A nanobody against a bacterial Knr4/Smi1-like domain-containing protein

The starting design is a nanobody (VHH) that sets its three CDR loops and part of its framework against helices and an adjoining loop of a bacterial Knr4/Smi1-like domain-containing protein. All structures and shifts in binding described here are computational predictions, not experimental observations.

Target sequence: MNDINELRNKYISLYDDVDGVSKDYLDKIEQDLKVKLPEDFREISRFYGGGDIGGKSIHSFVFSDPTNLLGETLRIREAVGLPNRMVVIAEEDMSVIVMDTENKPSIIWIDSVEVTKLDKQDFISKPDVWDDFSDFFNYLLDEEEEERNNI

Starting nanobody: EVQLLESGGGEVQPGGSLRLSCAASGFTVSSSIMSWYRQAPGKQREWVSTIFSSGVTLYAESVKGRFTISRDNAKNTLYLQMSSLRAEDTAVYYCARRPLLPSANLIGNGGDVWGQGTLVTVKP

The predicted pose of the binder on its target:
């Protein structure tokens, strides 16, 4: 797990604004999905509420848009039977990034065609993984710095 | 044939209430993700509320606490109960079905089936 204060300082250096979310939004997500959000995710949510970072569009943690973290997780559960411990944090060009709230590695990035394999994790293509959300968030911050330096 | 038909719009005084209906045919409302949207003259369409097949509901901040989305499975009908209406709620209201999966082309607040809309006018 990365140092949350270091992640916050790095995020603020790139984005100027702190756009955290109130506890009420996270509580509704836990209640409606029947999960317990990891502590590092909750800590990061105090200054980051989703959005574009490091070339990814992370689903919003608030409900200003129907394509938010809660809504998209419910949609994927209804479509393909996503394990209830998992939260969908991003959908990309034919790929999905999920957070396993109970097991490690917590962050799993797979091809969309393999989303039905998340329970047994018998993937054909090797997924990209991170142990927890803070490691993934650090990866996103590093990617954002690289994108800005290579412009 | 898949169709949505809104009704229940009309003129109302500020602080008043209306209930919008959206009758569905060709698919089952209770097993779908259903949303209300609205579009005021000269403005972009905005999301109002969603109900998931699980029964979970979401609301835009501008209507939270004033509007209630619901459905009647026996009538295959989606509802929007609006209360404490304000002038800024004046708009054409649309119901929509959101696609489940997969769509790499899903962009934000889309729907794959839309109604024709019903006008709500909150008088000054």
């Amino acid at each position: 797990m990365n140092d949350i204060n270091e992640l916050r300082n790095k995020y603020i250096s790139l984005y100027d604004d702190v756009d955290g979310v109130s506890k009420d939004y996270l509580d509704k997500i836990e209640q409606d999905l029947k999960v317990k959000l990891p502590e590092d995710f909750r800590e990061i949510s105090r200054f980051y509420g989703g959005g574009d970072i490091g070339g990814k569009s992370i689903h919003s943690f608030v409900f200003s848009d129907p394509t938010n973290l809660l809504g998209e997780t419910l949609r994927i559960r209804e479509a393909v039977g996503l394990p209830n411990r998992m939260v969908v944090i991003a959908e990309e060009d034919m790929s999905v990034i999920v957070m396993d709230t109970e097991n490690k590695p917590s962050i799993i990035w797979i091809d969309s065609v393999e989303v039905t394999k998340l329970d047994k994790q018998d993937f054909i293509s090797k997924p990209d993984v991170w142990d927890d959300f803070s490691d993934f968030f650090n990866y996103l911050l590093d990617e954002e710095e690289e994108e800005r330096n290579n412009i | 044939e898949v169709q949505l038909l809104e009704s229940g719009g009309g003129e109302v005084q500020p602080g008043g209430s209306l209930r919008l209906s959206c009758a569905a045919s060709g698919f089952t409302v209770s097993s779908s993700i259903m949303s209300w949207y609205r579009q005021a003259p000269g403005k972009q369409r905005e999301w109002v509320s969603t109900i998931f097949s699980s029964g979970v509901t979401l609301y835009a901040e501008s209507v939270k606490g004033r509007f209630t989305i619901s459905r009647d499975n026996a009538k295959n009908t989606l509802y929007l109960q609006m209360s404490s209406l304000r002038a800024e709620d004046t708009a054409v209201y649309y119901c929509a079905r959101r696609p489940l999966l997969p769509s790499a082309n899903l962009i934000g607040n889309g729907g794959d089936v839309w109604g024709q809309g019903t006008l709500v006018t909150v008088k000054p």

Numbering is sequential along each chain and follows no antibody scheme. In CDR2, F52 lies against target G71 and L74, V56 against target D32 and L74, and L58 against target F63 and L70, while S53 hydrogen-bonds to target E78. I33 of CDR1 rests on target R75, and framework W47 covers the target loop from S64 to P66. In CDR3, R98 forms a salt bridge with target E72, and L100 and L101 meet target A79. Each step alters the baseline, meaning the best nanobody so far.

1. S54->I, in CDR2, makes the modelled interaction much weaker. The serine only grazes target E78, and with isoleucine the nanobody has no reliable placement. A branched hydrocarbon may be a poor neighbour for that carboxylate, or may disturb the loop that presents binder S53. The starting design remains the baseline.

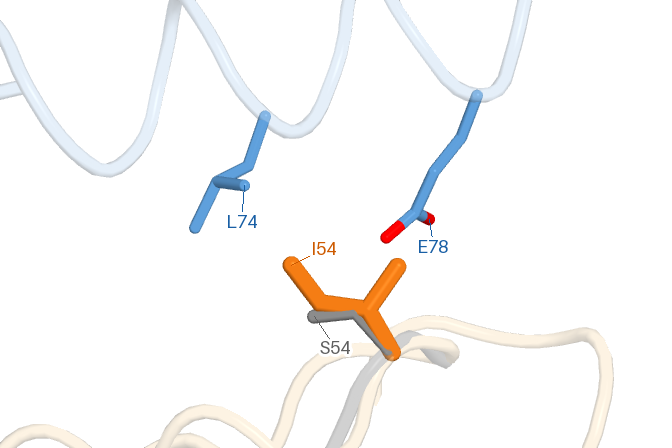
S54->I is overlaid on the earlier pose, with the old side chain in gray, the new one in orange and target L74 and E78 in blue. These views use one predicted model apiece and draw its polar contacts as dashes; only those that persist from model to model count as bonds in the text.

2. With V56->K/G108->N, the modelled interaction weakens sharply. V56 packs against target D32 and L74, whereas G108 in CDR3 just brushes target T67. No dependable pose emerges for the variant. Lysine could in principle pair with the aspartate, but it gives up a compact nonpolar surface beside the leucine. That is a plausible cost, although the two changes are not separated.

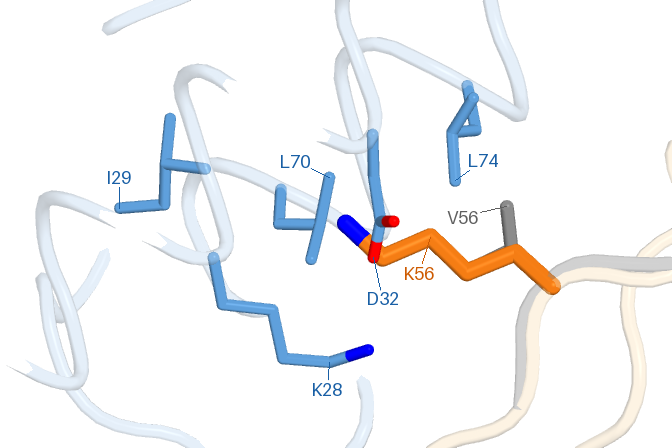
V56->K is laid onto the earlier pose among target K28, I29, D32, L70 and L74.

3. The CDR2 pair T50->I/L58->H gives a far weaker modelled interaction. In the baseline, T50 lightly touches target P66, and L58 sits on the hydrophobic target residues F63 and L70. The variant's position is uncertain. A polar imidazole probably suits that patch less well than leucine, though added bulk at binder position 50 could also matter.

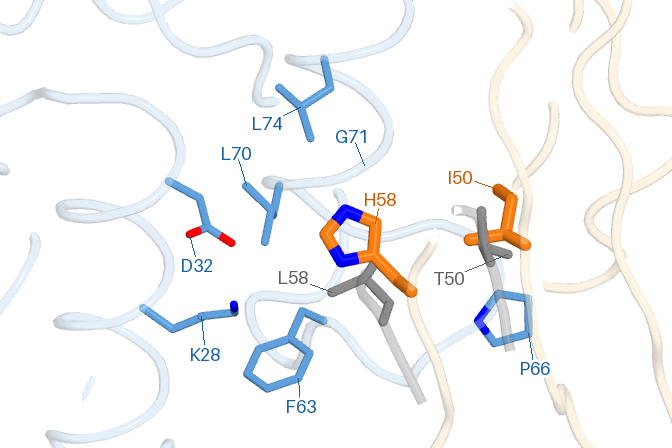
L58->H and T50->I appear with target residues including F63, P66 and L70.

4. V56->I strengthens the modelled interaction. Isoleucine meets the same target residues as valine, D32 and L74, and its extra carbon may fill the space more completely. Elsewhere, binder E61 switches its hydrogen bond from target Y25 to S64, and binder P102 gains contact with target I76. Hydrogen bonds from binder T57 to target K28 and from binder R98 to the target P66 backbone are lost. This variant becomes the baseline.

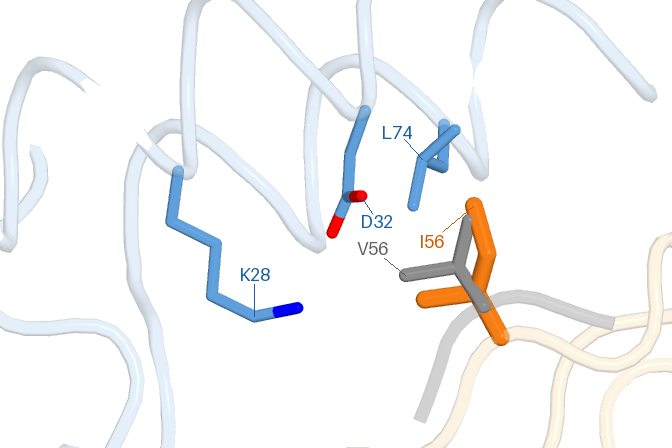
V56->I is shown beside target K28, D32 and L74.

5. After I33->T/F52->Y, the modelled interaction is much weaker. In the baseline, I33 lies along target R75 and E78, and the F52 ring covers target G71 and L74. The variant cannot be placed with confidence. Both changes bring a hydroxyl into a packed site, where it may lose water without finding a partner, but neither can be blamed individually.

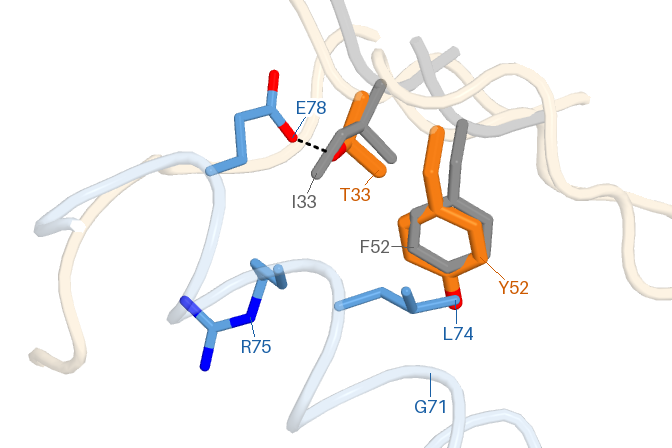
F52->Y and I33->T are drawn with target G71, L74, R75 and E78.

6. P102->G/I107->A, both in CDR3, yields a stronger modelled interaction. The proline's contact with target I76 disappears, and position 107 has no persistent partner before or after. Binder L101 gains packing against target A79 while losing a backbone hydrogen bond to target R75. The smaller residues may let the loop settle differently, though the contacts do not clearly explain the gain. Both changes join I56 in the baseline.

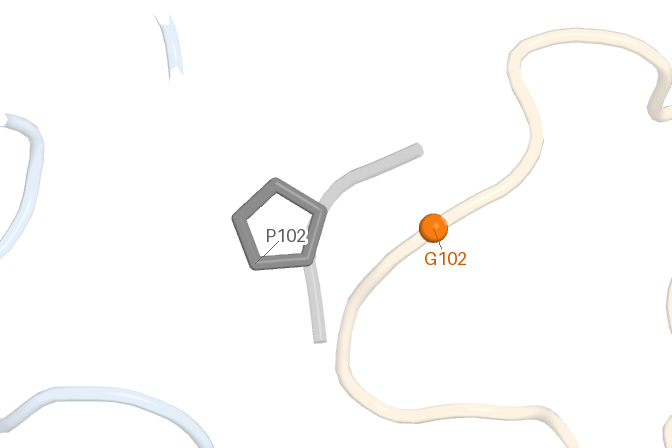
P102->G is shown with the old binder laid onto the new pose and no target residue near enough to draw.

7. The modelled interaction becomes far weaker with R98->D/L106->Y. R98 pairs with target E72 and lies against target R75 despite their like charges, while L106, also in CDR3, skims target T67. There is no trustworthy pose for the variant. Aspartate would face the glutamate with a charge of the same sign, a likely penalty, and the larger tyrosine may add to it.

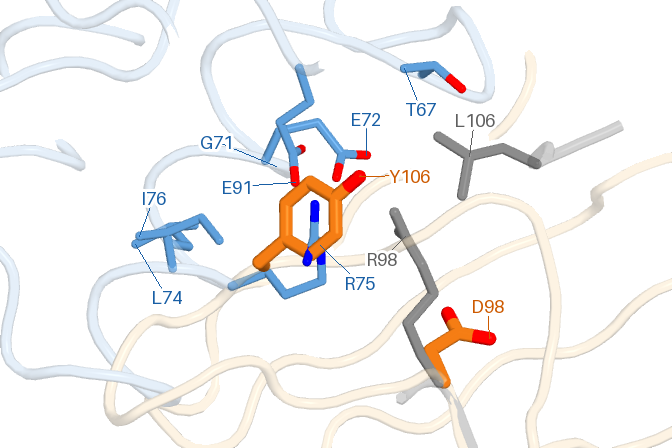
L106->Y and R98->D are overlaid on the earlier pose near target residues including T67, E72 and R75.

8. R98->Q/A104->L weakens the modelled interaction. Neutral glutamine loses the salt bridge to target E72 and holds no other lasting contact. In CDR3, A104 had only grazed target E92 and D93, and the leucine now rests on target R75. Binder L58 gains contact with target L70, but binder L101 leaves target A79. The new packing apparently fails to repay these losses.

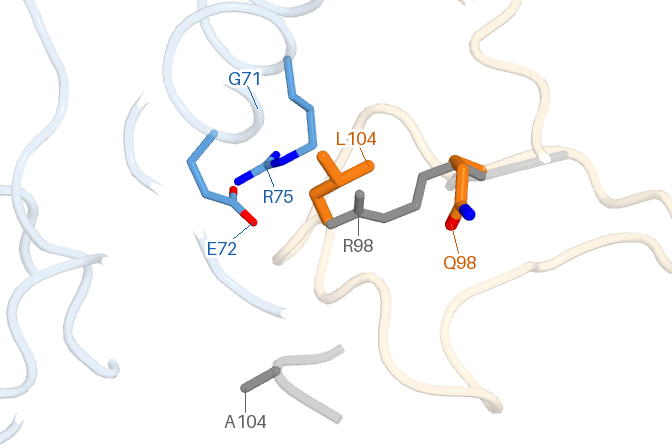
A104->L and R98->Q are shown with target G71, E72 and R75, the old binder laid onto the new pose.

9. Y59->F/L101->K leaves the modelled interaction much weaker. The nanobody adopts a different pose, and position 59 in CDR2 loses its faint contact with target F63 and S64. L101 had packed against target A79 and V80, whereas the lysine only just reaches target K34. A charged side chain is probably ill suited to that small nonpolar patch, although the missing tyrosine hydroxyl may contribute.

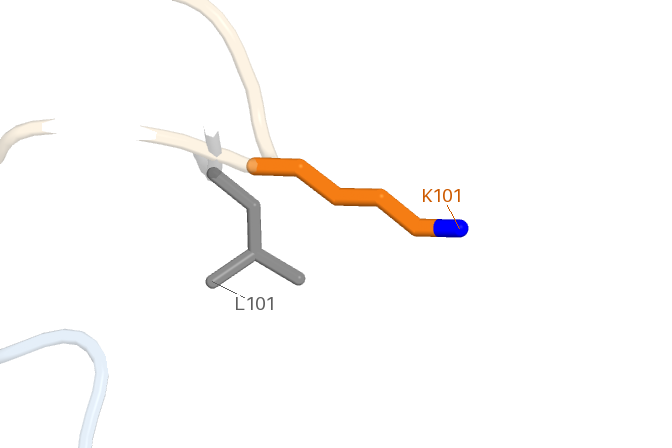
L101->K appears with the old binder superposed on the new pose and no target residue within drawing range.

10. Combining R98->Q/L101->G also greatly weakens the modelled interaction. The salt bridge to target E72 and the packing on target A79 and V80 both vanish, and the pose shifts, leaving the glycine at the fringe of target K34. The loss exceeds that of step 8, which shares Q98, suggesting that the L101 side chain helps hold CDR3 in place.

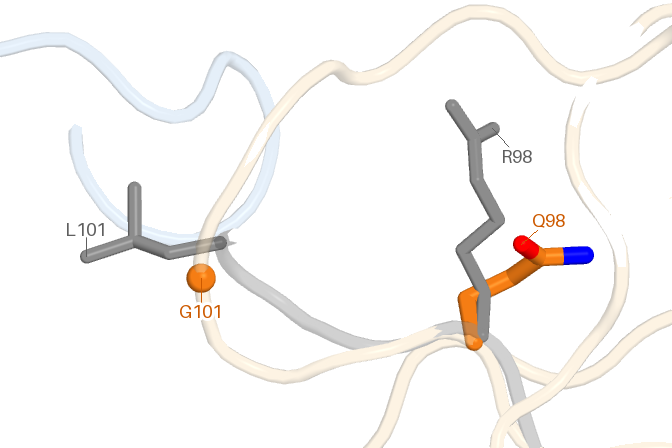
L101->G and R98->Q are shown with the old binder on the new pose and no target residue close enough to include.

11. With I56->L alone, the modelled interaction gets weaker. Leucine still touches target D32 and L74, so the identity of the partners does not explain the result. Since the two side chains are isomers, shape is the likely cause: branching next to the backbone, as in valine and isoleucine, may fit this site better. The baseline keeps I56.

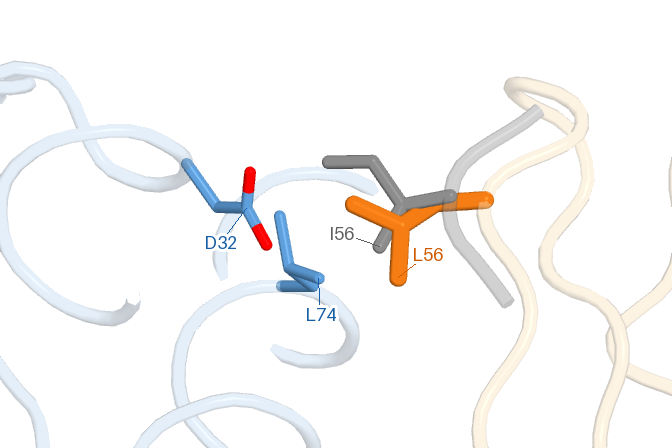
I56->L is drawn against target D32 and L74.

12. A104->L leaves the modelled interaction essentially unchanged. Alanine's marginal contact with target E92 and D93 goes, and leucine finds no steady partner. Because this change is neutral by itself, the loss in step 8 most likely comes from R98->Q. The baseline retains alanine.

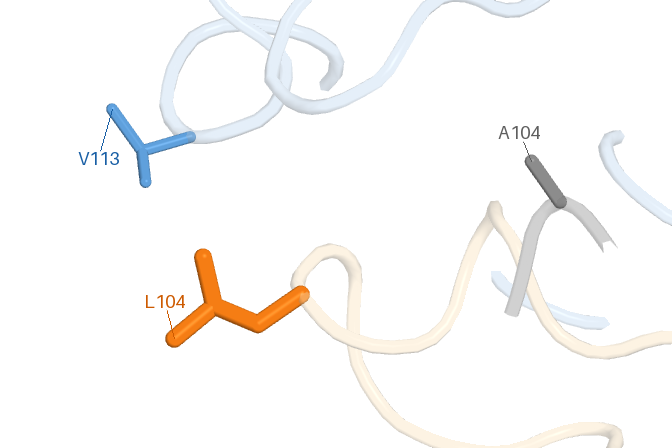
A104->L is shown with target V113, the old binder laid onto the new pose.

13. A much weaker modelled interaction follows F52->M/P99->Y. F52 covers target G71 and L74, while P99 in CDR3 scarcely meets target R75. The variant has no well-defined placement. Flexible methionine may not replace a flat ring over the helix surface that glycine leaves exposed, and removing the proline could also unsettle its binder neighbours R98 and L100.

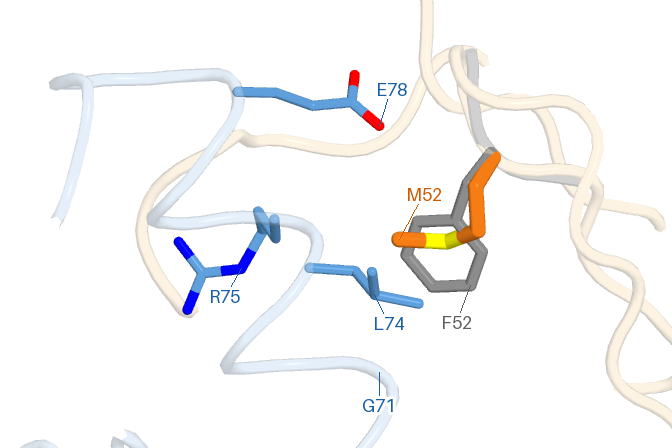
F52->M is overlaid on the earlier pose with target G71, L74, R75 and E78.

14. Under I33->L/L106->N, the modelled interaction stays about the same. Leucine at position 33 keeps the packing on target R75, though not on E78, and asparagine brushes target T67 much as L106 does. Both sites seem to allow some latitude, unless the effects cancel. Neither change is carried forward.

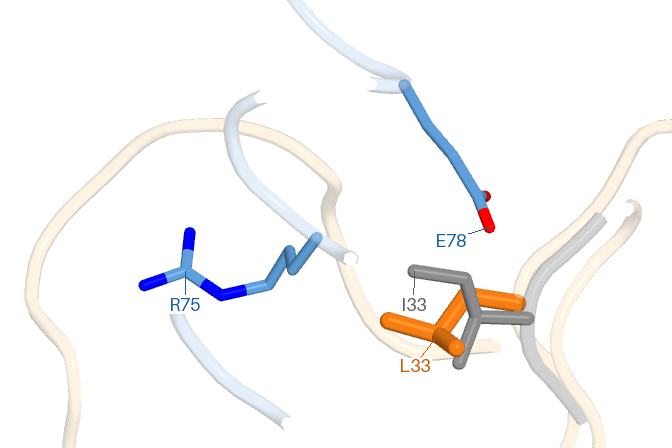
I33->L is shown next to target R75 and E78.

15. F52->L/S54->R makes the modelled interaction far weaker. The aromatic ring over target G71 and L74 is removed, a long cation replaces the serine near target E78, and no reliable pose results. Leucine may cover the helix less well than phenylalanine, but this step alone cannot apportion the loss.

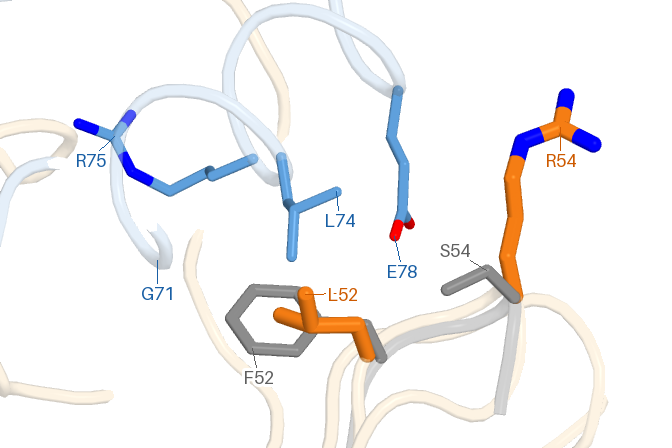
F52->L and S54->R are laid onto the earlier pose beside target G71, L74, R75 and E78.

16. With S54->R/G108->E, the modelled interaction gets stronger. Arginine, like serine, only grazes target E78, and position 108 has no lasting contact in either form. Binder L106, however, gains packing on target P66. Attraction between the arginine and target E78, or an adjustment of CDR3, could be responsible, and neither change is isolated. The acceptance of arginine here points to F52->L as the likely problem in step 15, and argues that size alone does not explain step 1. Both changes enter the baseline.

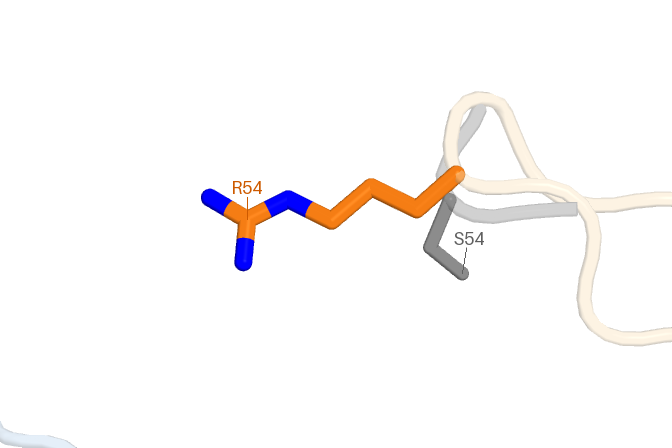
S54->R is shown with no target residue near enough to be drawn.

The best design is that of step 16, carrying S54->R/V56->I/P102->G/I107->A/G108->E. Its modelled interaction is much stronger than that of the starting design, and its interface is predicted with confidence.

Final nanobody: EVQLLESGGGEVQPGGSLRLSCAASGFTVSSSIMSWYRQAPGKQREWVSTIFSRGITLYAESVKGRFTISRDNAKNTLYLQMSSLRAEDTAVYYCARRPLLGSANLAENGGDVWGQGTLVTVKP

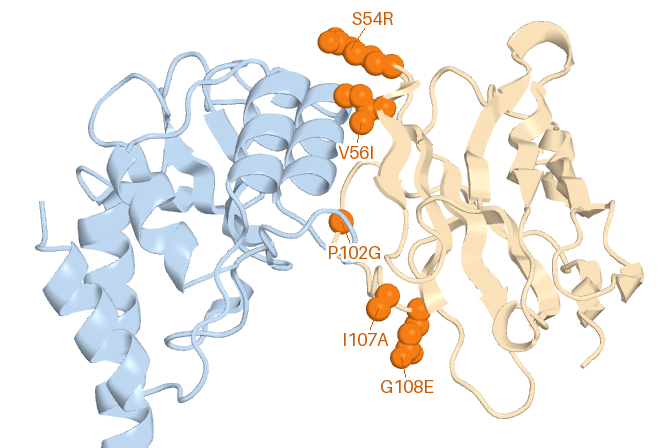
The whole final complex shows the target in pale blue and the binder in pale orange, with side chains that differ from the start as orange spheres.

For this target, the predictions favor close nonpolar packing along the helix from L70 to A79, supported by a few polar links. On the binder, that means phenylalanine at 52 over target G71 and L74, isoleucine rather than valine or leucine at 56, and leucines at 58 and 101 against target F63 and A79 respectively. An aliphatic residue at 33 suits target R75, and arginine at 98 supplies the charge partner for target E72. The final model also retains hydrogen bonds from binder S53 to target E78 and from the binder L100 backbone to target R75, along with binder W47 on the target loop, although no step varies these positions. Binder L106 and A107 add packing around target P66.

The predictions leave more freedom at the margins, favoring the binder pairs G102 with A107 and R54 with E108. They disfavor isoleucine at 54 and removal of the positive charge at 98. On the less certain evidence of paired changes, they also disfavor replacing F52, putting polar or charged side chains at 56 or 58, and exchanging L101 for lysine or glycine.